The binder, a nanobody, covers a mostly helical face of a TetR-like C-terminal domain-containing protein from Faecalibacillus. This surface lies near the start of the target's chain, where hydrophobic side chains are flanked by acidic ones.

Target: MFLSIVGESGYEIIKCMAYAFYDYATENKGIFEAMLWYNKYMIEEGNQVTHNTFDILFKILRKQNLSDETINHFIRTLRGFLEGYVLLVNRQAFGHPLSIQKSFDFSLNILINGVKNMEGK

Starting nanobody: QVQLQESGGGLVQAGGSLRLSCAASGSLSSFSLVGWYRQAPGKEREFVAGITRGGGAAYADSVKGRFTISRDNDTVYLQMNSLKPEDTAVYYCAAGTFSLRSLSLSLDYWGQGTQVTVSS

Co-folded model of the target and the binder:
């Protein structure tokens, strides 16, 4: 079942995961911020928990003709974007009247298109 | 015990339109993602479209611009326009939950499917 999800629509599945992250983290601000601190301590202590999550993203991206090095750079980029963006949303740090949700989508599309342009390199 | 039920399938001419619906016996609001998948004879099941609780939508490249996924609290819809014979398949509704702790999405609930047949 999982493999049928990631076929030719791999980037679209990643977008769905990003939207689901946004929804959950903005609806559960305390849990989200606790997770950020927990992951910090787990990384310092030889973290095993986040390893399995990125394995799924890695499998999806590997089907897109990307090198392992590029995939790892992209996973860092995506994580930094998702966590940073939602942290700013939760702290009401965006003052411009543009839709916060539309800007999230705009930014996510920039990241996806950027990594698509790296295929075969 | 959540059960998903698709409706709205049928036979349509190429260029025509259909609207699929997916309803849950409970509420769809507990799911992080509701999506449509399709399976043509002899082929593997493939992603068509998905929508999150917050309204973020994604589409397979083969249906972008022709299909629109939307939702209310109880029902997810797939509006299918400009249908082609290659859209012929059994369409399945699927729903799942997102786990922030594991950063994973699991599609554990599936409908029985509805047949869409597009004649030339």
């Amino acid at each position: 079942m999982f493999l049928s999800i990631v076929g030719e629509s791999g980037y679209e599945i990643i977008k769905c995961m990003a939207y689901a992250f946004y929804d959950y983290a903005t609806e559960n601000k305390g849990i989200f911020e606790a997770m950020l601190w927990y992951n910090k301590y787990m990384i310092e202590e030889g973290n095993q928990v986040t390893h399995n999550t990125f394995d799924i993203l890695f499998k999806i991206l590997r089907k897109q003709n990307l090198s392992d090095e590029t995939i790892n750079h992209f996973i860092r980029t995506l994580r930094g974007f998702l966590e940073g963006y939602v942290l700013l949303v939760n702290r009401q740090a965006f003052g411009h009247p543009l839709s916060i949700q539309k800007s999230f989508d705009f930014s996510l599309n920039i990241l996806i298109n950027g990594v698509k342009n790296m295929e075969g390199k | 015990q959540v059960q998903l039920q698709e409706s709205g399938g049928g036979l349509v001419q190429a260029g025509g339109s259909l609207r699929l619906s997916c309803a849950a016996s409970g509420s769809l609001s507990s799911f992080s993602l509701v999506g449509w998948y399709r399976q043509a004879p002899g082929k593997e099941r493939e992603f068509v479209a998905g929508i999150t609780r917050g309204g973020g939508a994604a589409y397979a490249d083969s249906v972008k611009g022709r299909f629109t996924i939307s939702r209310d609290n109880d029902t997810v819809y797939l509006q299918m326009n400009s249908l082609k014979p290659e859209d012929t398949a059994v369409y399945y509704c699927a729903a799942g939950t997102f786990s922030l702790r594991s950063l994973s999405l699991s599609l554990d609930y599936w409908g029985q499917g509805t047949q869409v047949t597009v004649s030339s």

Residues are numbered sequentially along each chain, without an antibody scheme. Target residues are marked as such; all others are the binder's. The structures and effects described are computed predictions, not measurements.

Of the nanobody's variable loops, CDR1 sets L33 against target C16, CDR2 forms polar contacts with target E12, D23 and E27, and CDR3 brings F98, L100 and L103 to the hydrophobic area around target F21. Each variant is built on the best design so far and compared with it.

## Variant 1

Problem: G56 in CDR2 grazes target Y19. Is predicted binding lower or higher after G56S?

Solution: Lower. No reliable pose emerges, so contacts cannot explain the loss. The starting design stays.

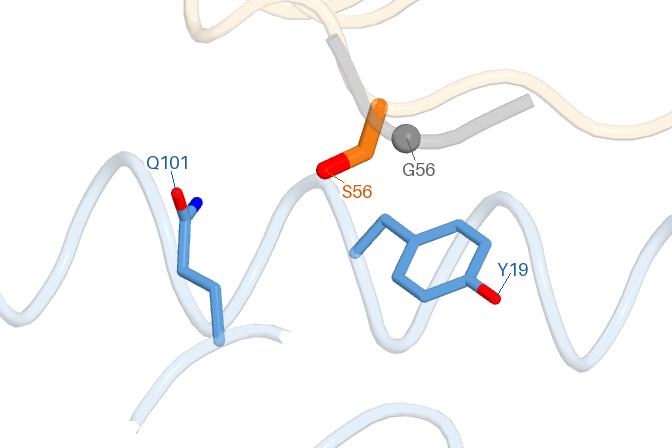
G56S near target Y19 and Q101, with the old side chain gray, the new one orange and target residues blue, as in all close-ups. Only one of the repeated predictions is pictured each time, with dashes for its possible hydrogen bonds; some don't hold up in repeat predictions, and the text doesn't count them.

## Variant 2

Problem: L107 in CDR3 brushes target I5. Is L107G predicted to make the binder stickier?

Solution: Yes, likely stickier, and the edit is kept. G107 only grazes target F2, but L33 and framework Y37 now pack against that residue, and Y37 hydrogen-bonds to its backbone. Removing the leucine probably makes room for the aromatic ring, outweighing L100's lost contacts with target F32 and M35.

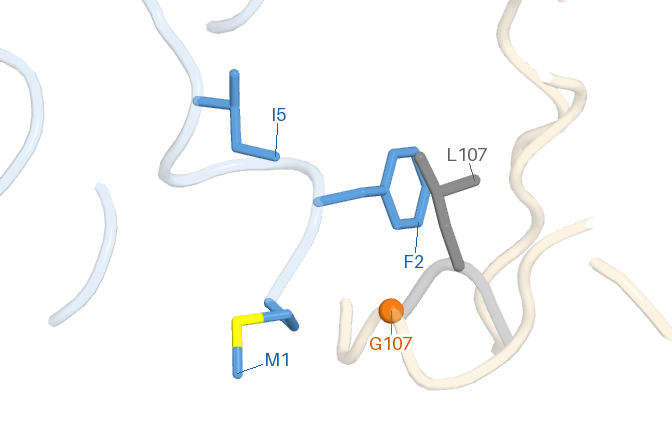
L107G with target M1, F2 and I5.

## Variant 3

Problem: R53 in CDR2 forms a salt bridge with target E27, while A95 and G107 in CDR3 skim target F2. What would you expect R53S/A95Y/G107L to do to binding strength?

Solution: Probably weaken it greatly, with no dependable pose. Serine cannot form the salt bridge, and tyrosine and leucine may crowd target F2, but these effects cannot be separated.

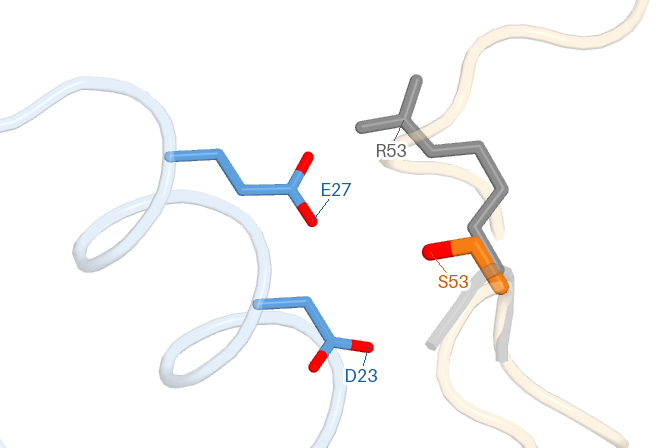
R53S with target D23 and E27.

## Variant 4

Problem: S99 in CDR3 has no lasting target contact. For predicted binding, is S99P an upgrade or a downgrade?

Solution: A large downgrade, and the complex has no clear pose. Proline restricts the backbone, which may not suit the loop in this particular design.

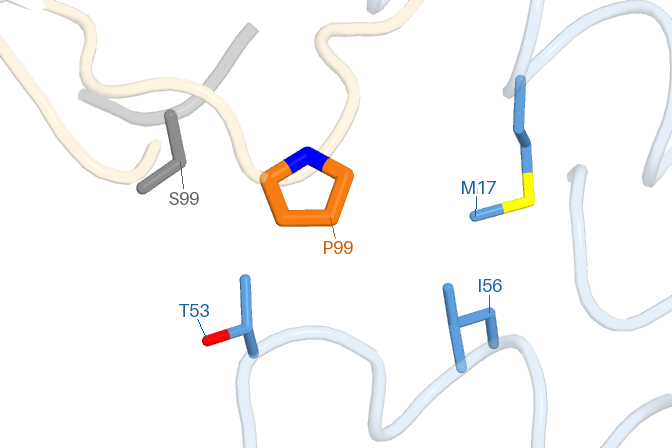
S99P laid onto the earlier design's pose, with target M17, T53 and I56.

## Variant 5

Problem: In CDR3, A95 lightly touches target F2, and S102 target T53. Is complex formation predicted to be favoured or disfavoured by A95I/S102T?

Solution: Disfavoured, with the pose uncertain. Both new side chains are larger and branch close to the backbone, so either might fit poorly.

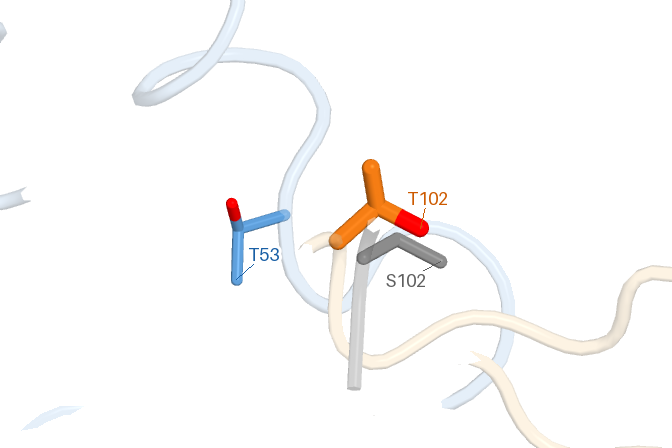
S102T beside target T53.

## Variant 6

Problem: In CDR3, L103 rests on target F21, Y24 and M35, and L105 on target L3. Is predicted binding lower or higher after L103I/L105D?

Solution: Lower, and the binder cannot be placed reliably. Aspartate may put a charge against a hydrophobic surface, though isoleucine's different shape could also matter.

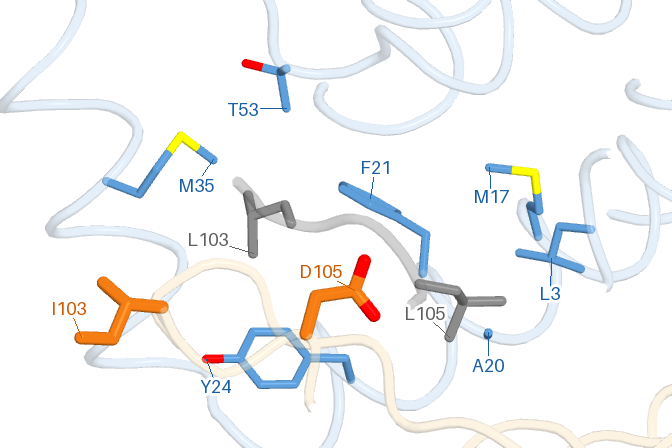
L103I/L105D laid onto the earlier design's pose, with target L3, F21, Y24 and M35 among the residues drawn.

## Variant 7

Problem: G56 grazes target Y19, L100 packs against target Y24, and S102 brushes target T53. Is G56S/L100P/S102G predicted to make the binder stickier?

Solution: No, likely less sticky. S56 packs against target Y19, P100 meets target I31, and G102 still brushes target T53. However, Y37 and Y59 lose their hydrogen bonds to target F2 and E12, and D61 approaches the like-charged target E8. A reshaped CDR3 may disturb the wider fit, but no edit can be singled out.

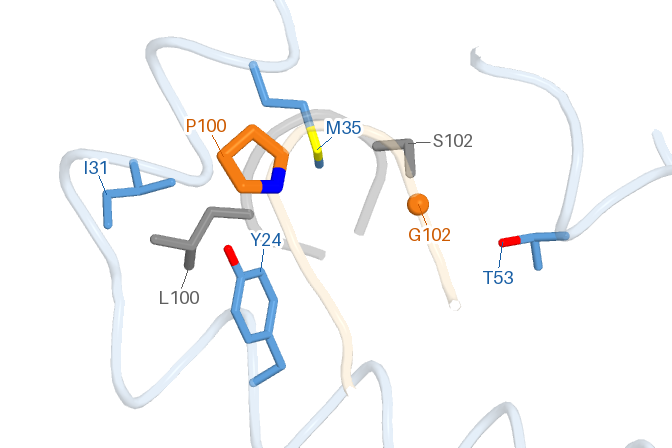
L100P/S102G with target Y24, I31, M35 and T53, the old binder laid onto the new pose.

## Variant 8

Problem: G50 in CDR2 makes only glancing contact with target C16. What would you expect G50L to do to binding strength?

Solution: Probably strengthen it, so it is carried forward. L50 packs against target L3, I13 and C16, apparently filling a hydrophobic gap left by glycine. L33 trades target F2 for A20 and T52 gains target C16, although Y59 loses its hydrogen bond to target E12.

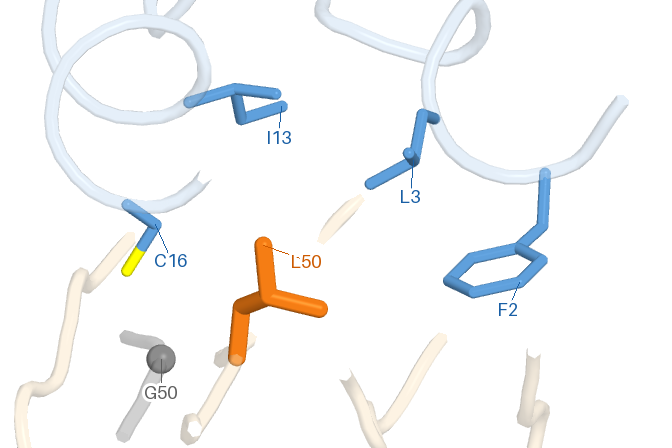
G50L among target F2, L3, I13 and C16.

## Variant 9

Problem: L100 lies against target F21 and Y24, and the backbone of L103 hydrogen-bonds to target T53. For predicted binding, is L100F/L103E an upgrade or a downgrade?

Solution: A downgrade. F100 keeps the leucine's partners and adds target I31, F32 and M35, but E103 has no stable contact. A charge near this hydrophobic area may cost more than the ring gains, though neither edit is tested alone.

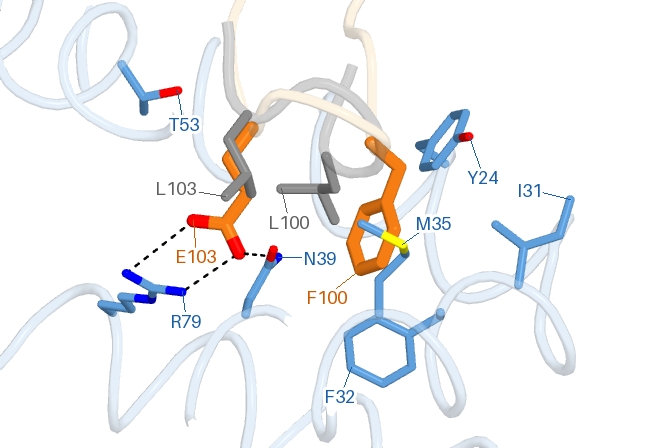
L100F/L103E with target Y24, I31, F32, M35 and T53 among the residues drawn.

## Variant 10

Problem: S104 in CDR3 makes a backbone hydrogen bond to target T53. Is complex formation predicted to be favoured or disfavoured by S104V?

Solution: Neither; it is about the same. V104 packs against target V49 instead, seemingly an even trade of polar for nonpolar contact. The edit is not kept.

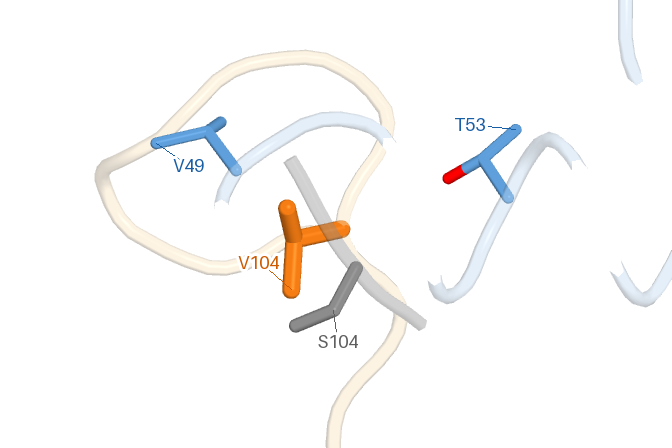
S104V with target V49 and T53.

## Variant 11

Problem: R101 in CDR3 has no consistent partner on the target. Is predicted binding lower or higher after R101M?

Solution: Neither; essentially the same. M101 reaches target Y38, but that contact may be too peripheral to matter. Arginine stays.

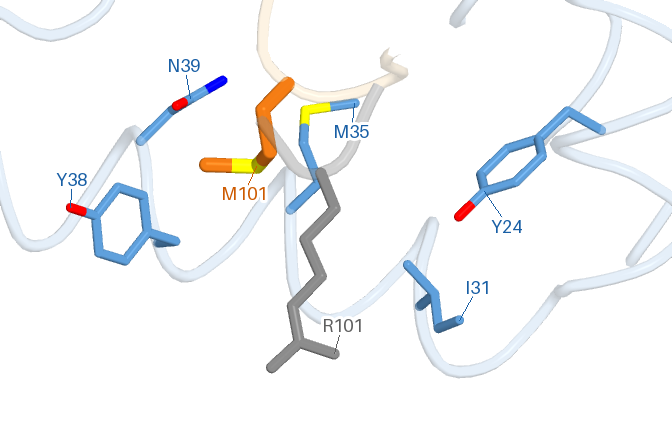
R101M with target Y24, I31, M35, Y38 and N39.

## Variant 12

Problem: G96 in CDR3 skims target F2. Is G96R predicted to make the binder stickier?

Solution: No, likely far less sticky. The binder shifts, and R96 merely brushes target I56. L105 gains target M17, but Y37 loses both its packing and its hydrogen bond with target F2, and L33 leaves target L3. A long, charged side chain probably cannot fit in this hydrophobic spot.

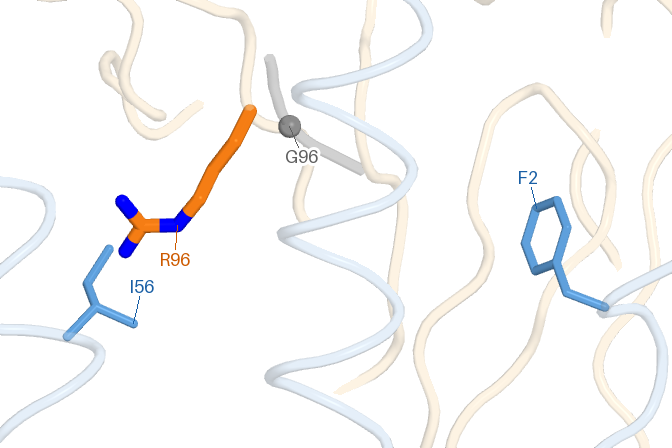
G96R with target F2 and I56.

## Variant 13

Problem: G54 in CDR2 and L103 make backbone hydrogen bonds to target D23 and T53, respectively. What would you expect G54R/L103T to do to binding strength?

Solution: Probably weaken it greatly; no trustworthy pose results. Arginine may be too bulky for the CDR2 turn, or threonine a poor substitute for leucine on a nonpolar surface.

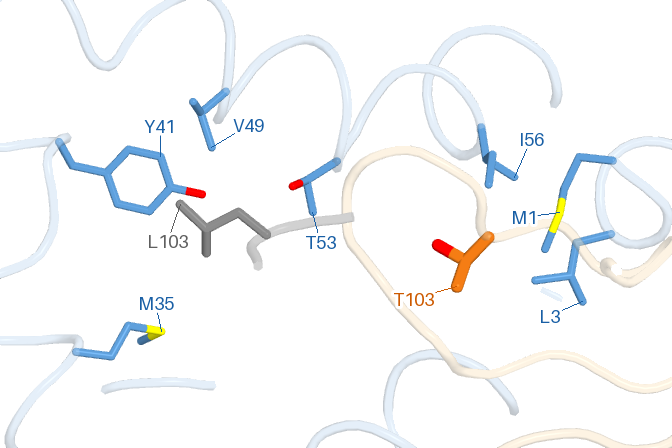
L103T laid onto the earlier design's pose, with target M35, V49, T53 and I56 among the residues drawn.

## Variant 14

Problem: G54 bonds to target D23 through its backbone. For predicted binding, is G54S an upgrade or a downgrade?

Solution: Neither; a sideways move. S54 keeps that bond and adds a side-chain hydrogen bond to the same aspartate. The new bond may simply replace bonds to water. Glycine stays.

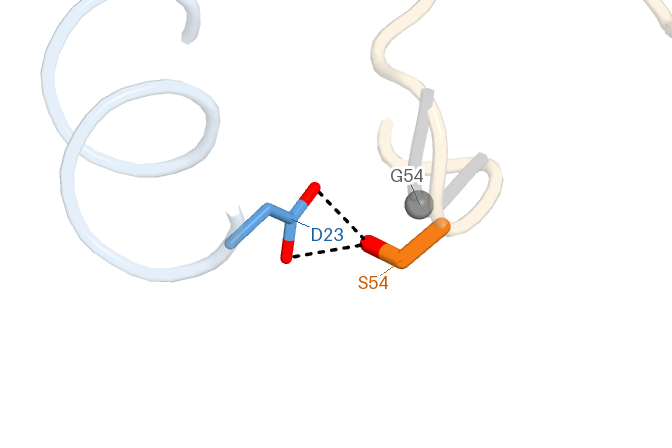
G54S beside target D23.

## Variant 15

Problem: D108 in CDR3 packs against target M1 and hydrogen-bonds to the backbone of target M1 and F2. Is complex formation predicted to be favoured or disfavoured by D108Y?

Solution: Disfavoured. Y108 packs against target F2 but loses the hydrogen bonds, and L50 leaves target L3 and C16. A salt bridge gained between K64 and target E12 does not compensate. Aspartate probably suits the exposed backbone NH groups at the chain's start better than a ring does.

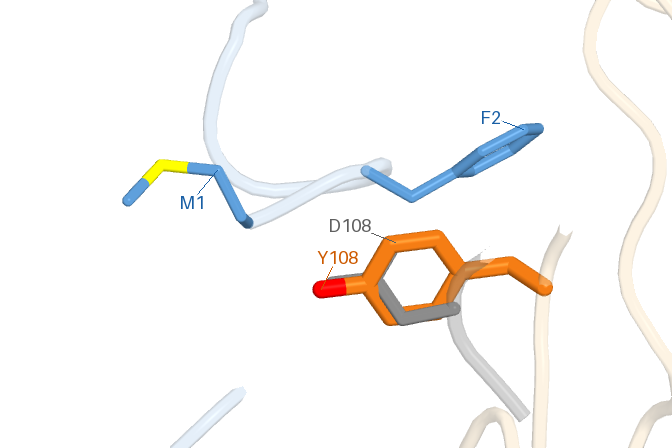
D108Y with target M1 and F2.

## Variant 16

Problem: G56 grazes target C16 and Y19, while L105 packs against target M1 and L3. Is predicted binding lower or higher after G56S/L105S?

Solution: Higher, and both edits are kept. S56 rests on target Y19, while S105 only brushes target F2, L3 and I56. F98 gains target M17, L100 target A25, and L103 target L57. The smaller residue at 105 may let CDR3 settle closer. G56S alone lowered predicted binding in an earlier design, but the background has changed, so credit stays with the pair.

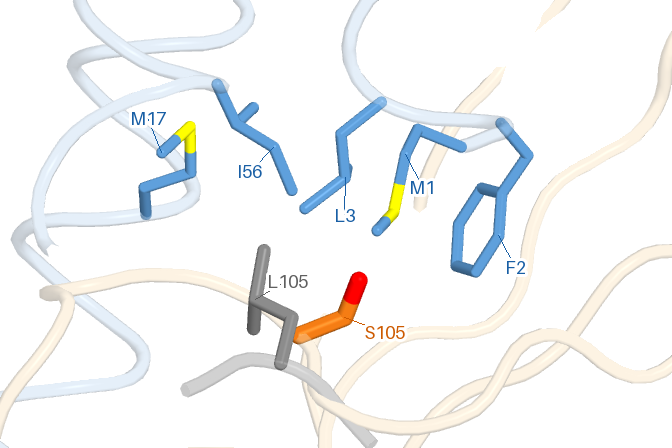
L105S with target M1, F2, L3, M17 and I56.

## Variant 17

Problem: A58 in CDR2 packs against target E12. Is A58V predicted to make the binder stickier?

Solution: No, likely unchanged. V58 adds target C16, and T52 gains packing with target Y19 and a hydrogen bond to target D23. L50 trades target L3 and I13 for F2, and F47 loses target V6. Gains and losses appear to cancel, and the edit is not kept.

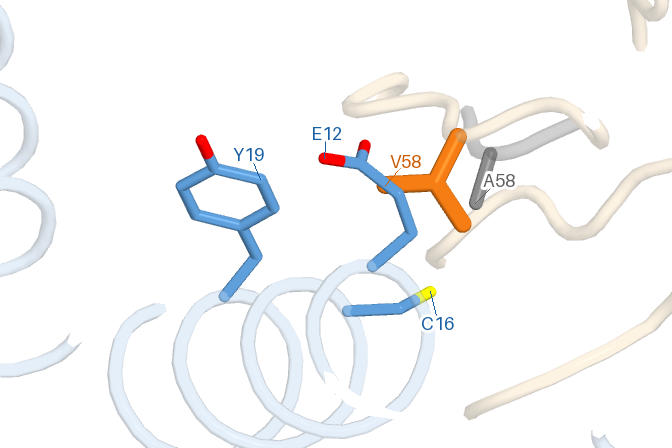
A58V with target E12, C16 and Y19.

## Variant 18

Problem: A58 rests on target E12, while T97 and S99 in CDR3 lack stable target contacts. What would you expect A58V/T97N/S99P to do to binding strength?

Solution: Probably strengthen it, and all these edits are kept. The pose shifts: V58 packs against target E12, C16 and Y19, P99 against target Y24 and V49, and N97 stays free. L50, T52 and F47 change as with A58V alone. Since that edit was neutral, the CDR3 edits probably contribute. Proline, costly alone in an earlier design, may now hold a useful loop shape, helped by N97 or by the edits kept since.

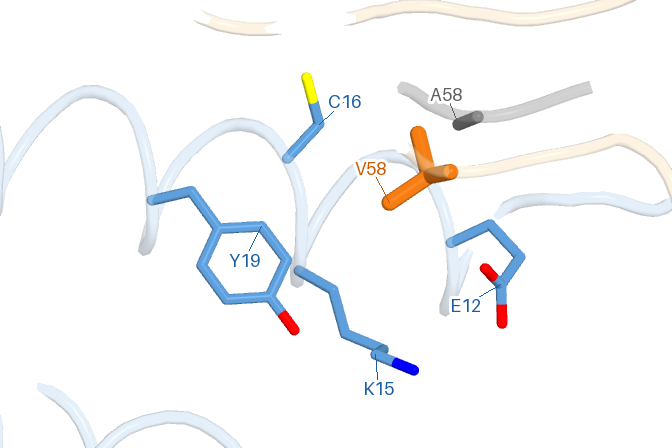
A58V with target E12, K15, C16 and Y19.

## What the target wants

The best design overall carries G50L/G56S/A58V/T97N/S99P/L105S/L107G. It has a confidently modelled interface and is predicted to bind far better than the starting nanobody.

Final nanobody: QVQLQESGGGLVQAGGSLRLSCAASGSLSSFSLVGWYRQAPGKEREFVALITRGGSAVYADSVKGRFTISRDNDTVYLQMNSLKPEDTAVYYCAAGNFPLRSLSSSGDYWGQGTQVTVSS

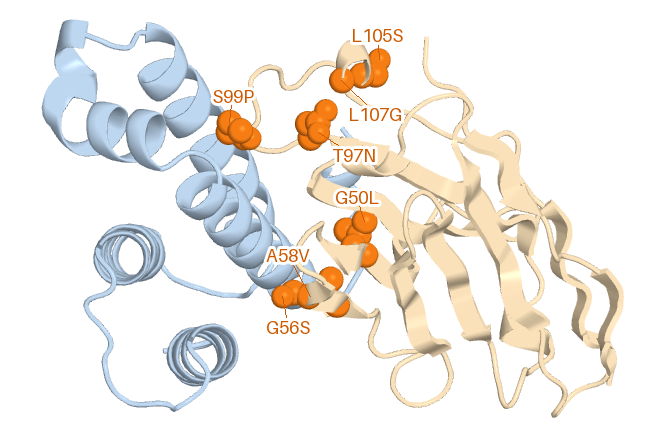
The final complex, with the target pale blue, the binder pale orange and side chains that differ from the start as orange spheres.

The predictions favour room for target F2, enclosed by L33, Y37, L50, A94 and W110. Glycine suits 107, a hydrophobic leucine suits 50, and Y37 and D108 supply hydrogen bonds to the target's nearby backbone.

Along the helix, the favoured design sets S56 and V58 against target Y19 and F98 against target M17, A20 and F21. Polar partners meet the acidic residues: K64 for target E12, T52 and the backbone of G54 for target D23, and R53 for target E27. In CDR3, P99, L100 and L103 provide nonpolar packing, and R101 now forms a salt bridge with target E45.

The predictions argue against arginine at 96 and tyrosine at 108. They also caution against enlarging A95 or replacing L103, though those edits only came in combinations. Extra contacts alone do not ensure a predicted gain, and the effects of G56S and S99P appear to depend on the surrounding sequence.